User: The target is the LCCL domain of chicken cysteine-rich secretory protein LCCL domain-containing 1: TVQAITCETTVEQLCPFQKPASHCPRVYCPHNCMQANPHYARVIGTRIYSDISSICRAAVHAGVVRNEGGYVDVMPVDKRKVYIASFLNGIFSESLQNPPGKQ

The starting design is a 67-residue minibinder: QQEQRDWQALAAELEREQDELYEQLKREDPEGAAELARLAEQSESRSFILNPANQSPREFLEELRRR

Here is the predicted structure of the unmutated complex.
Amino acid sequence: TVQAITCETTVEQLCPFQKPASHCPRVYCPHNCMQANPHYARVIGTRIYSDISSICRAAVHAGVVRNEGGYVDVMPVDKRKVYIASFLNGIFSESLQNPPGKQ
Amino acid sequence: QQEQRDWQALAAELEREQDELYEQLKREDPEGAAELARLAEQSESRSFILNPANQSPREFLEELRRR
């Protein structure tokens, strides 16, 4: 079945401890995730994202769905050596500049 | 097995794109590139990729290559 999620849901929340190249459940992204608060729905990377990123905002950023929402498949992969920030499809993504717990 | 290989091929193409972007960043701003790599190495996060549900990963990969 498809799991409905919010604009703030991350891969870490959806499928913790998944091995790379495993599938997470298919998700349905709600409309208007482009407008979600980026502080609580971060996007880190470009087309390959850190798993603390919002699935649905990352999906809009990558062009996988439009802002109206839609169904998305998610696959965990190995950690990247770098996450590159960009502006795509109306969304600014981040590099991983300030890891959690370091300020 | 074929579906898993298709997902891996999509991931590999996206990784290649990221490696090219990183190499370009290293040429343009080597100190910035090194800082980003250091920060990512400190992170415990894994990564993910996305596919639109109305296409297989192979179909999506073929679409990306046509751009």

How does it sit on the target?

Expert: The binder's strand, Ser47 to Pro52, pairs with the target strand around Met75 and sets binder Phe48 and Leu50 against a largely hydrophobic patch. Helix 1 crosses target Arg47, Ile48 and Arg80, while helix 2 meets the target loops around Val82 and Leu96. All structures and binding effects here are computed, not measured.

User: What happens with A37Y and A40M?

Expert: In helix 2, Ala37 grazes target Lys81 and Val82, while Ala40 touches target Tyr83 and hydrogen-bonds through its backbone to Lys79. Computed binding goes down. Both new side chains rest on target Lys81 and Val82, but the bond to Lys79 disappears, suggesting that the added bulk shifts the helix.

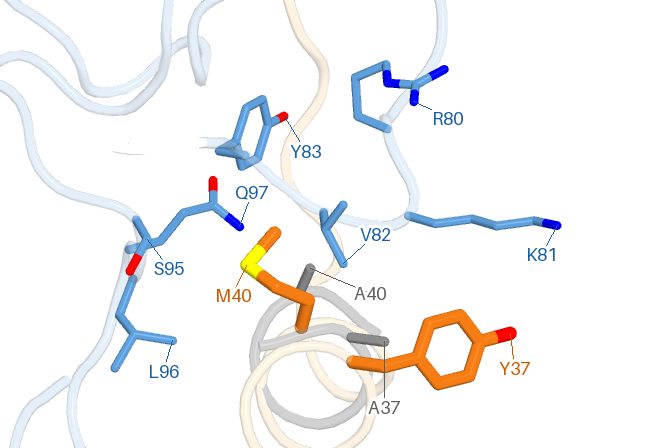
A37Y and A40M near target Lys81, Val82 and Tyr83, with old side chains gray, new ones orange and target residues blue. Dashes in these pictures mark polar contacts in a single prediction; a bond that most other predictions lack is treated as absent in the text.

User: And P52A with F60R?

Expert: Pro52 ends the strand against target Val64, which Phe60 in helix 3 only brushes. The variant ranks about the same and is not kept. Ala52 still meets that valine and Arg60 stays peripheral, which may explain the tolerance.

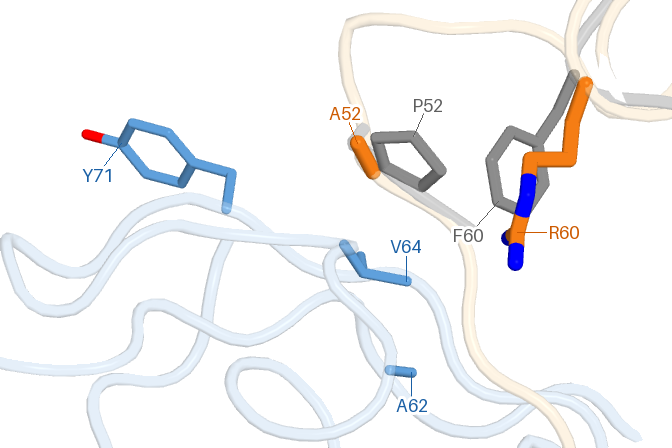
P52A and F60R beside target Ala62, Val64 and Tyr71.

User: What about R46H and A53N?

Expert: These loop residues flank the strand. Arg46 makes a salt bridge and backbone bonds with target Asp51; Ala53 touches target Arg26 and pairs with the Tyr71 backbone. The variant ranks far lower. No reliable bound arrangement emerges, so contacts cannot explain why.

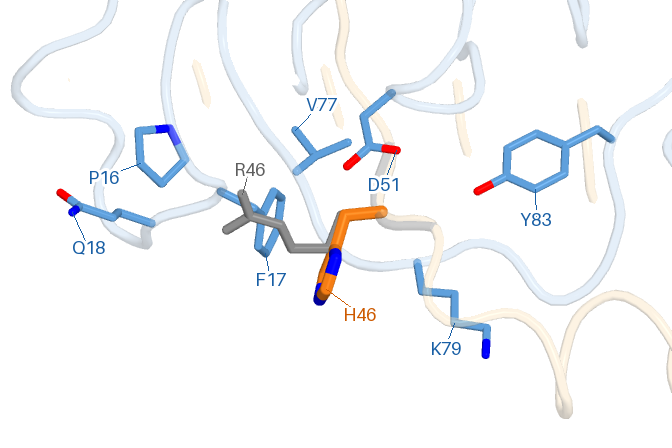
R46H with target Phe17, Gln18 and Asp51.

User: How do E3Y and A53I fare?

Expert: Glu3, early in helix 1, has no lasting target contact, and Ala53 pairs with target Tyr71. The combination is expected to reduce affinity. Tyr3 hardly reaches the target, while Ile53 adds contact with target Val72 but loses the backbone bond. Its branched side chain may hinder close pairing.

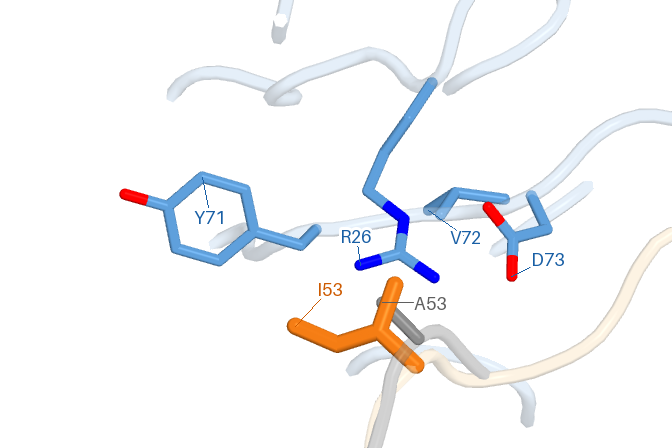
A53I beside target Arg26, Tyr71 and Val72.

User: What do F48W and P52K do?

Expert: Phe48 sits in a pocket that includes target Val11, Tyr49, Ala58 and Val74, and Pro52 touches target Val64. This variant ranks lower. Trp48 adds hydrogen bonds and reaches target Ile55, and Lys52 keeps its neighbor, but binder Asp19 and Ala40 lose polar contacts. The larger ring may alter how the binder sits.

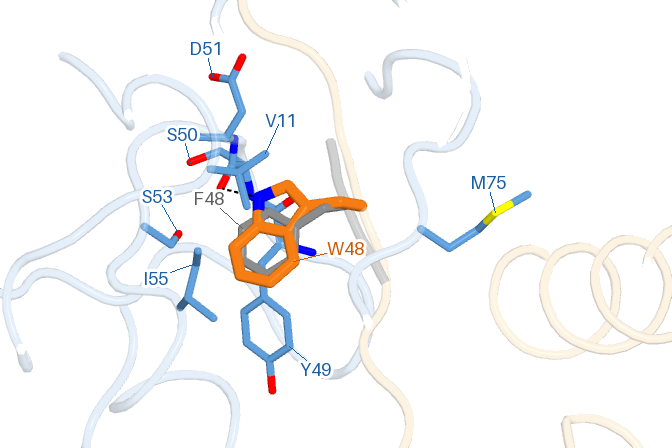
F48W among target Val11, Tyr49 and Ile55.

User: And S47N with A53N?

Expert: Ser47 starts the strand, hydrogen-bonding to target Tyr83 and the backbones of Val77, Asp78 and Arg80; Ala53 lies on target Arg26 and Tyr71. The pair is predicted to diminish binding. Asn53 preserves its contacts, whereas Asn47 loses the bond to target Arg80 and presses on surrounding residues, so serine probably fits that niche better.

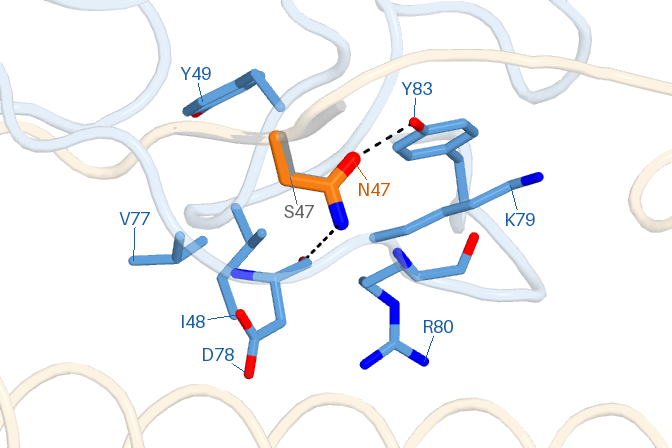
S47N near target Val77, Asp78, Arg80 and Tyr83.

User: What comes of A11E and L14F?

Expert: In helix 1, Ala11 skims target Ile48 and Val77, and Leu14 rests on target Arg47 and Ile48. Computed binding goes up, making this the best design so far, and both substitutions carry forward. Glu11 now lies against target Val77, and Phe14 keeps leucine's partners. Either larger side chain may cover this surface more fully.

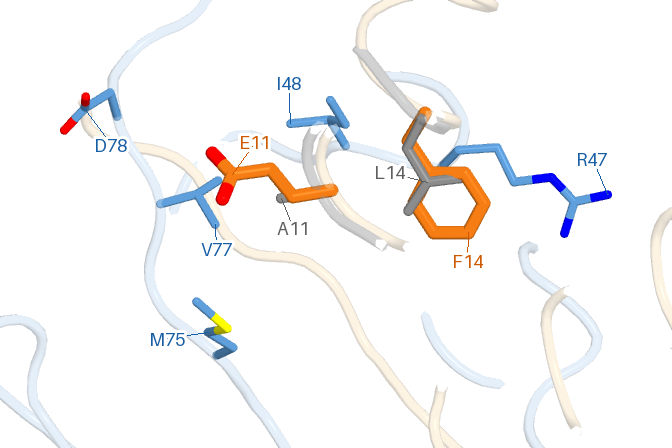
A11E and L14F facing target Arg47, Ile48 and Val77.

User: From there, what about F14D and Q18F?

Expert: Phe14 covers target Arg47 and Ile48, while Gln18, a turn along, touches target Ile48 and hydrogen-bonds to the Thr46 backbone. Computed binding goes down sharply, with no dependable placement of the binder. Aspartate offers little hydrophobic surface and phenylalanine cannot make that bond, so either could be responsible.

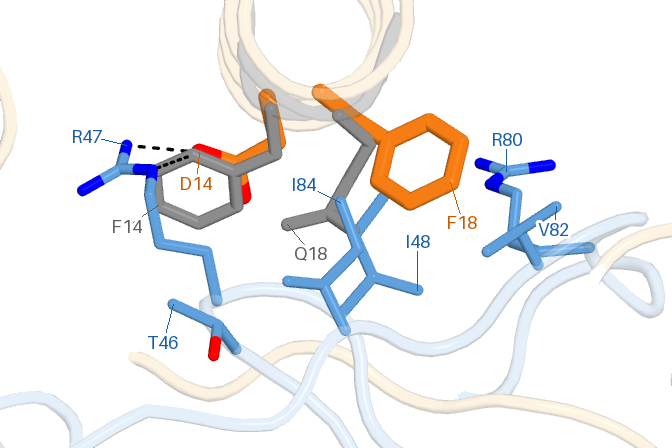
F14D and Q18F with target Thr46, Arg47 and Ile48.

User: And F14Y with L50R?

Expert: Phe14 lies over target Arg47 and Ile48; the strand's Leu50 nestles among target Ala58, Ala59, Val72 and Val74. The variant is expected to reduce affinity greatly, and its bound structure is uncertain. Burying arginine's charge in a nonpolar patch seems likelier to matter than tyrosine's added hydroxyl.

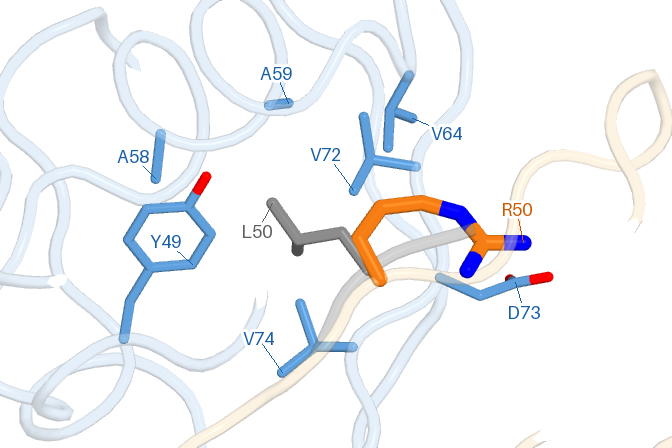
L50R with target Ala58, Ala59, Val72 and Val74.

User: What if the pair is L50F and P52L?

Expert: Leu50 fills that same patch, and Pro52 meets target Val64. The result ranks far lower, with no convincing complex. Both replacements are hydrophobic, which suggests that size and shape matter too, though their effects cannot be separated.

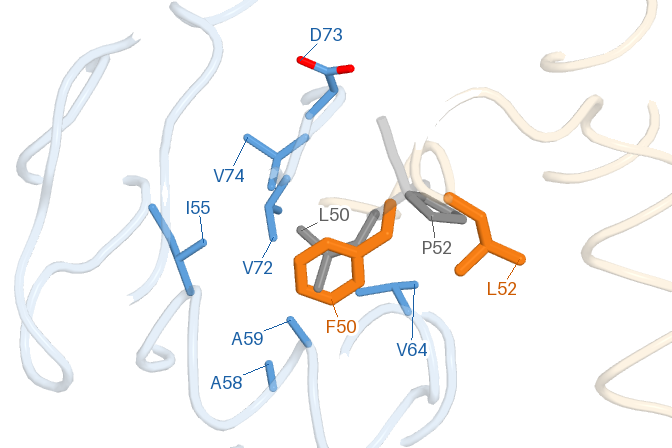
L50F and P52L with target Ala58, Val64 and Val74.

User: How about E11K and L36I?

Expert: Glu11 touches target Val77, and Leu36 in helix 2 touches target Val82 and Ser95. Computed binding is essentially unchanged, so neither is kept. Ile36 retains only the serine contact, while Lys11 still lies on target Val77, hinting that side-chain length matters more than charge there.

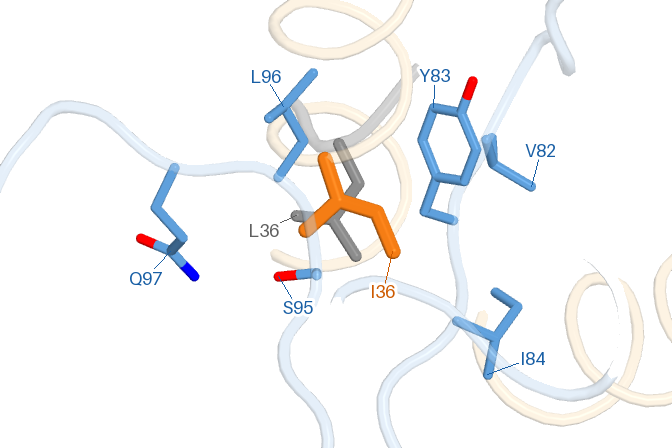
L36I near target Val82 and Ser95.

User: What do Y22Q and F48Y give?

Expert: Tyr22 in helix 1 leans on target Val82, and Phe48 occupies its pocket. Together the substitutions are predicted to diminish binding. Gln22 keeps its contact; Tyr48 hydrogen-bonds to the backbones of target Ser53 and Ser54 but loses Ala58. Those bonds may not repay the cost of burying a hydroxyl.

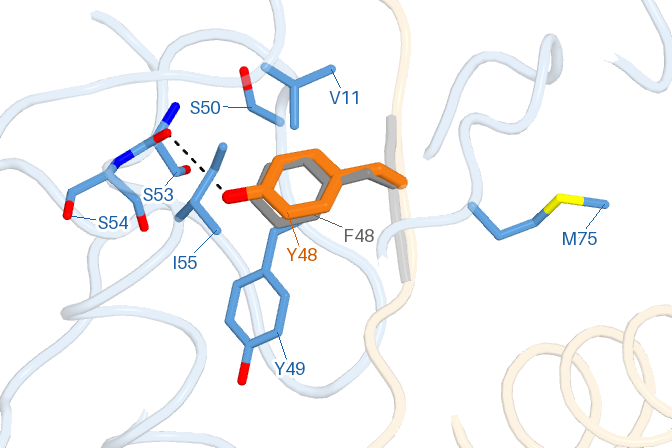
F48Y among target Val11, Tyr49, Ser53 and Ser54.

User: And L39S with A53Y?

Expert: Leu39 in helix 2 contacts target Gln97, and Ala53 pairs with target Tyr71. The variant ranks lower. Ser39 gains a hydrogen bond to the backbone of target Asn98, but Tyr53 loses its backbone pairing, as Ile53 does. Bulk there again looks unfavorable.

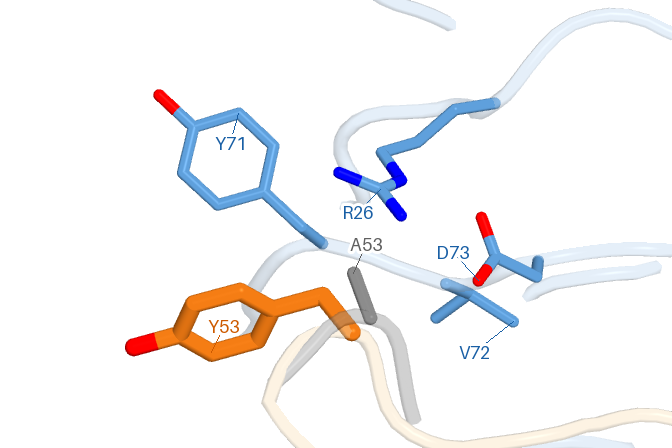
A53Y beside target Arg26 and Tyr71.

User: What happens with L36A and R46P?

Expert: Leu36 touches target Val82 and Ser95. Arg46, in the best design so far, holds target Asp51 through packing and backbone bonds. The pair is expected to enhance affinity, and both carry forward. Ala36 only grazes the target, Pro46 keeps the backbone pairing, and binder Glu11 and Glu15 replace Asp19 in salt bridges to target Arg80. Proline may steady the loop leading into the strand, though its effect is not isolated.

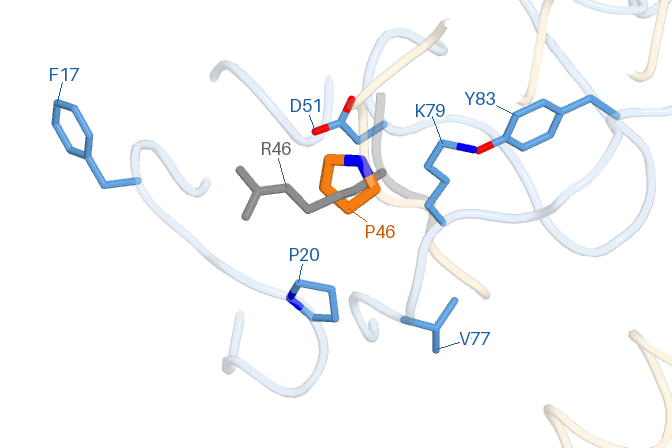
R46P near target Phe17 and Asp51.

User: What about E17V and F48D?

Expert: Glu17 in helix 1 forms a salt bridge with target Arg47, and Phe48 fills the pocket by target Val11 and Val74. Computed binding goes down steeply, leaving no trustworthy bound structure. A charge replacing the buried ring is the likely cause, and removing the salt bridge may add to it.

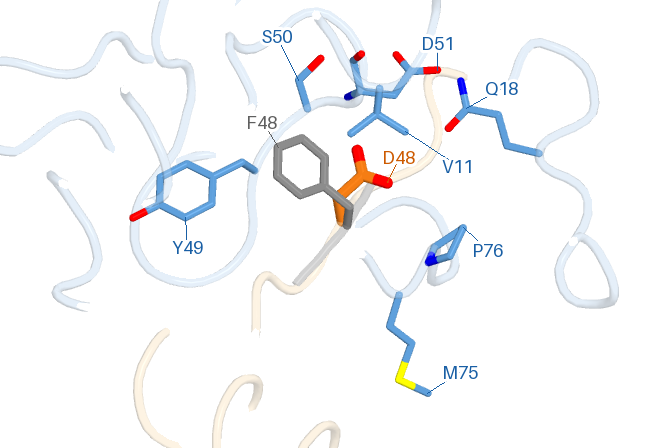
F48D with target Val11, Tyr49 and Asp51.

User: And E15K with L39A?

Expert: Glu15 in helix 1 pairs with target Arg80, and Leu39 now touches target Leu96 and Gln97. This variant is predicted to boost binding and becomes the best design so far. Ala39 keeps both contacts, and Lys15 lies against target Arg80 despite their like charges. Binder Gln18 gains hydrogen bonds to the backbones of target Thr46 and Ile48, so the helices may settle better, but the substituted residues' own contacts do not explain the gain.

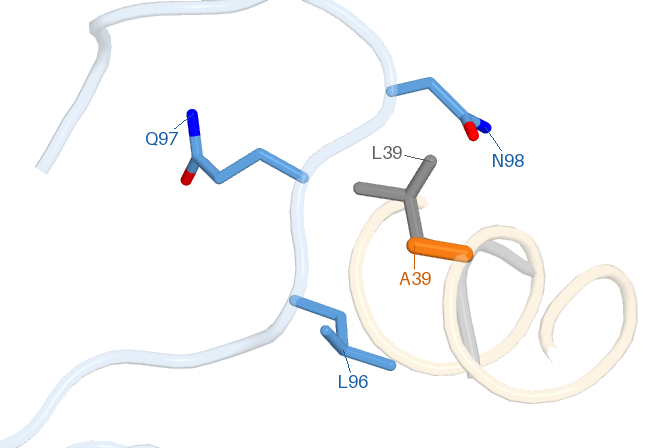
L39A beside target Leu96, Gln97 and Asn98.

User: How do N51Q and P52D fare?

Expert: In the strand, Asn51 pairs with the backbone of target Asp73, and Pro52 rests on target Val64. The variant ranks far lower. Gln51 keeps the pairing, but Asp52 and binder Phe60 both lose close contact with that valine. A carboxylate probably suits this nonpolar spot poorly.

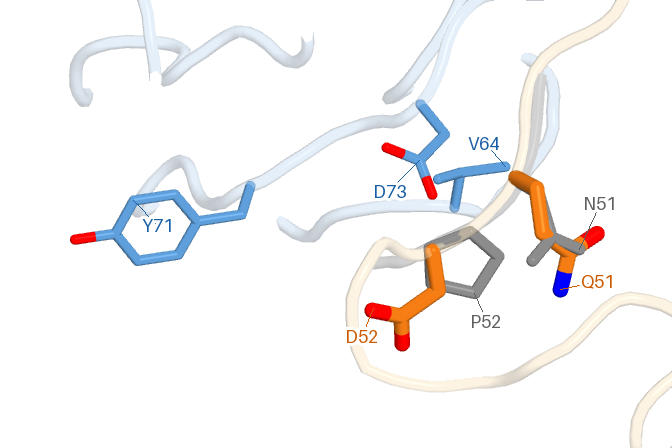
N51Q and P52D near target Val64, Tyr71 and Asp73.

User: What about L21F and R67W?

Expert: Leu21 in helix 1 fits against target Thr46 and Ile84, and the terminal Arg67 sits near the like charge of target Arg47. The pair is predicted to diminish binding greatly. Trp67 finds no stable contact, Phe21 loses the threonine, and binder Gln18, Asp19 and Tyr22 each lose an interaction. The ring may push helix 1 out of place.

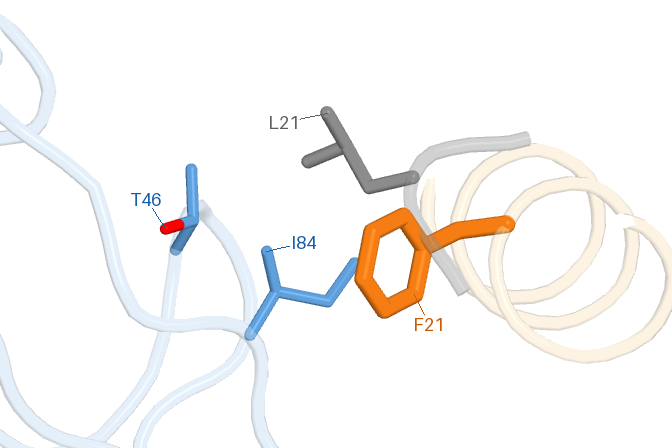
L21F beside target Thr46 and Ile84.

User: Which design is best overall, and what does this target want?

Expert: The best carries A11E, L14F, E15K, L36A, L39A and R46P, and ranks far higher than the start, with a confidently predicted interface: QQEQRDWQALEAEFKREQDELYEQLKREDPEGAAEAARAAEQSESPSFILNPANQSPREFLEELRRR

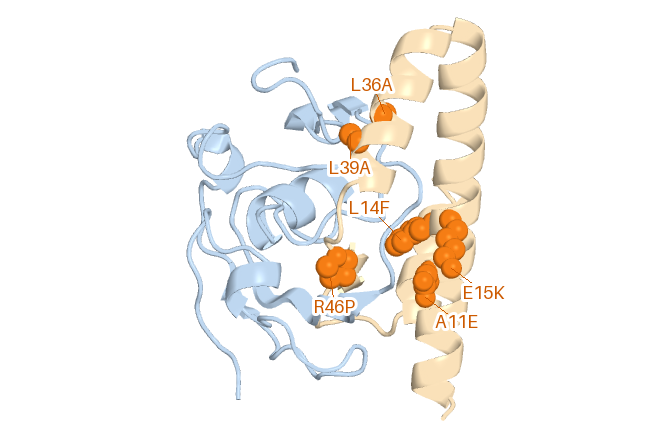
The final complex, with the target pale blue, the binder pale orange and side chains that differ from the start as orange spheres.

The predictions favor a binder strand paired with target Asp73, Met75 and Val77. On the binder, that means a small hydrogen-bonding Ser47, a nonpolar aromatic Phe48 and an aliphatic Leu50, with Pro46 leading in and compact Pro52 and Ala53 leading out.

Along helix 1, they favor a longer side chain at 11 against target Val77 and Phe14 over target Arg47 and Ile48, supported by binder Gln18 for hydrogen bonds, Leu21 for packing, and Glu17 and Asp19 for salt bridges. Lysine is accommodated at binder position 15, and alanine suffices at 36 and 39 in helix 2.

Because the substitutions come in pairs, each single-position preference is an inference. With that caution, the predictions favor avoiding charge or extra bulk at binder positions 48 and 50, aspartate at 14 and 52, and large side chains at 21, 37, 40, 47 and 53.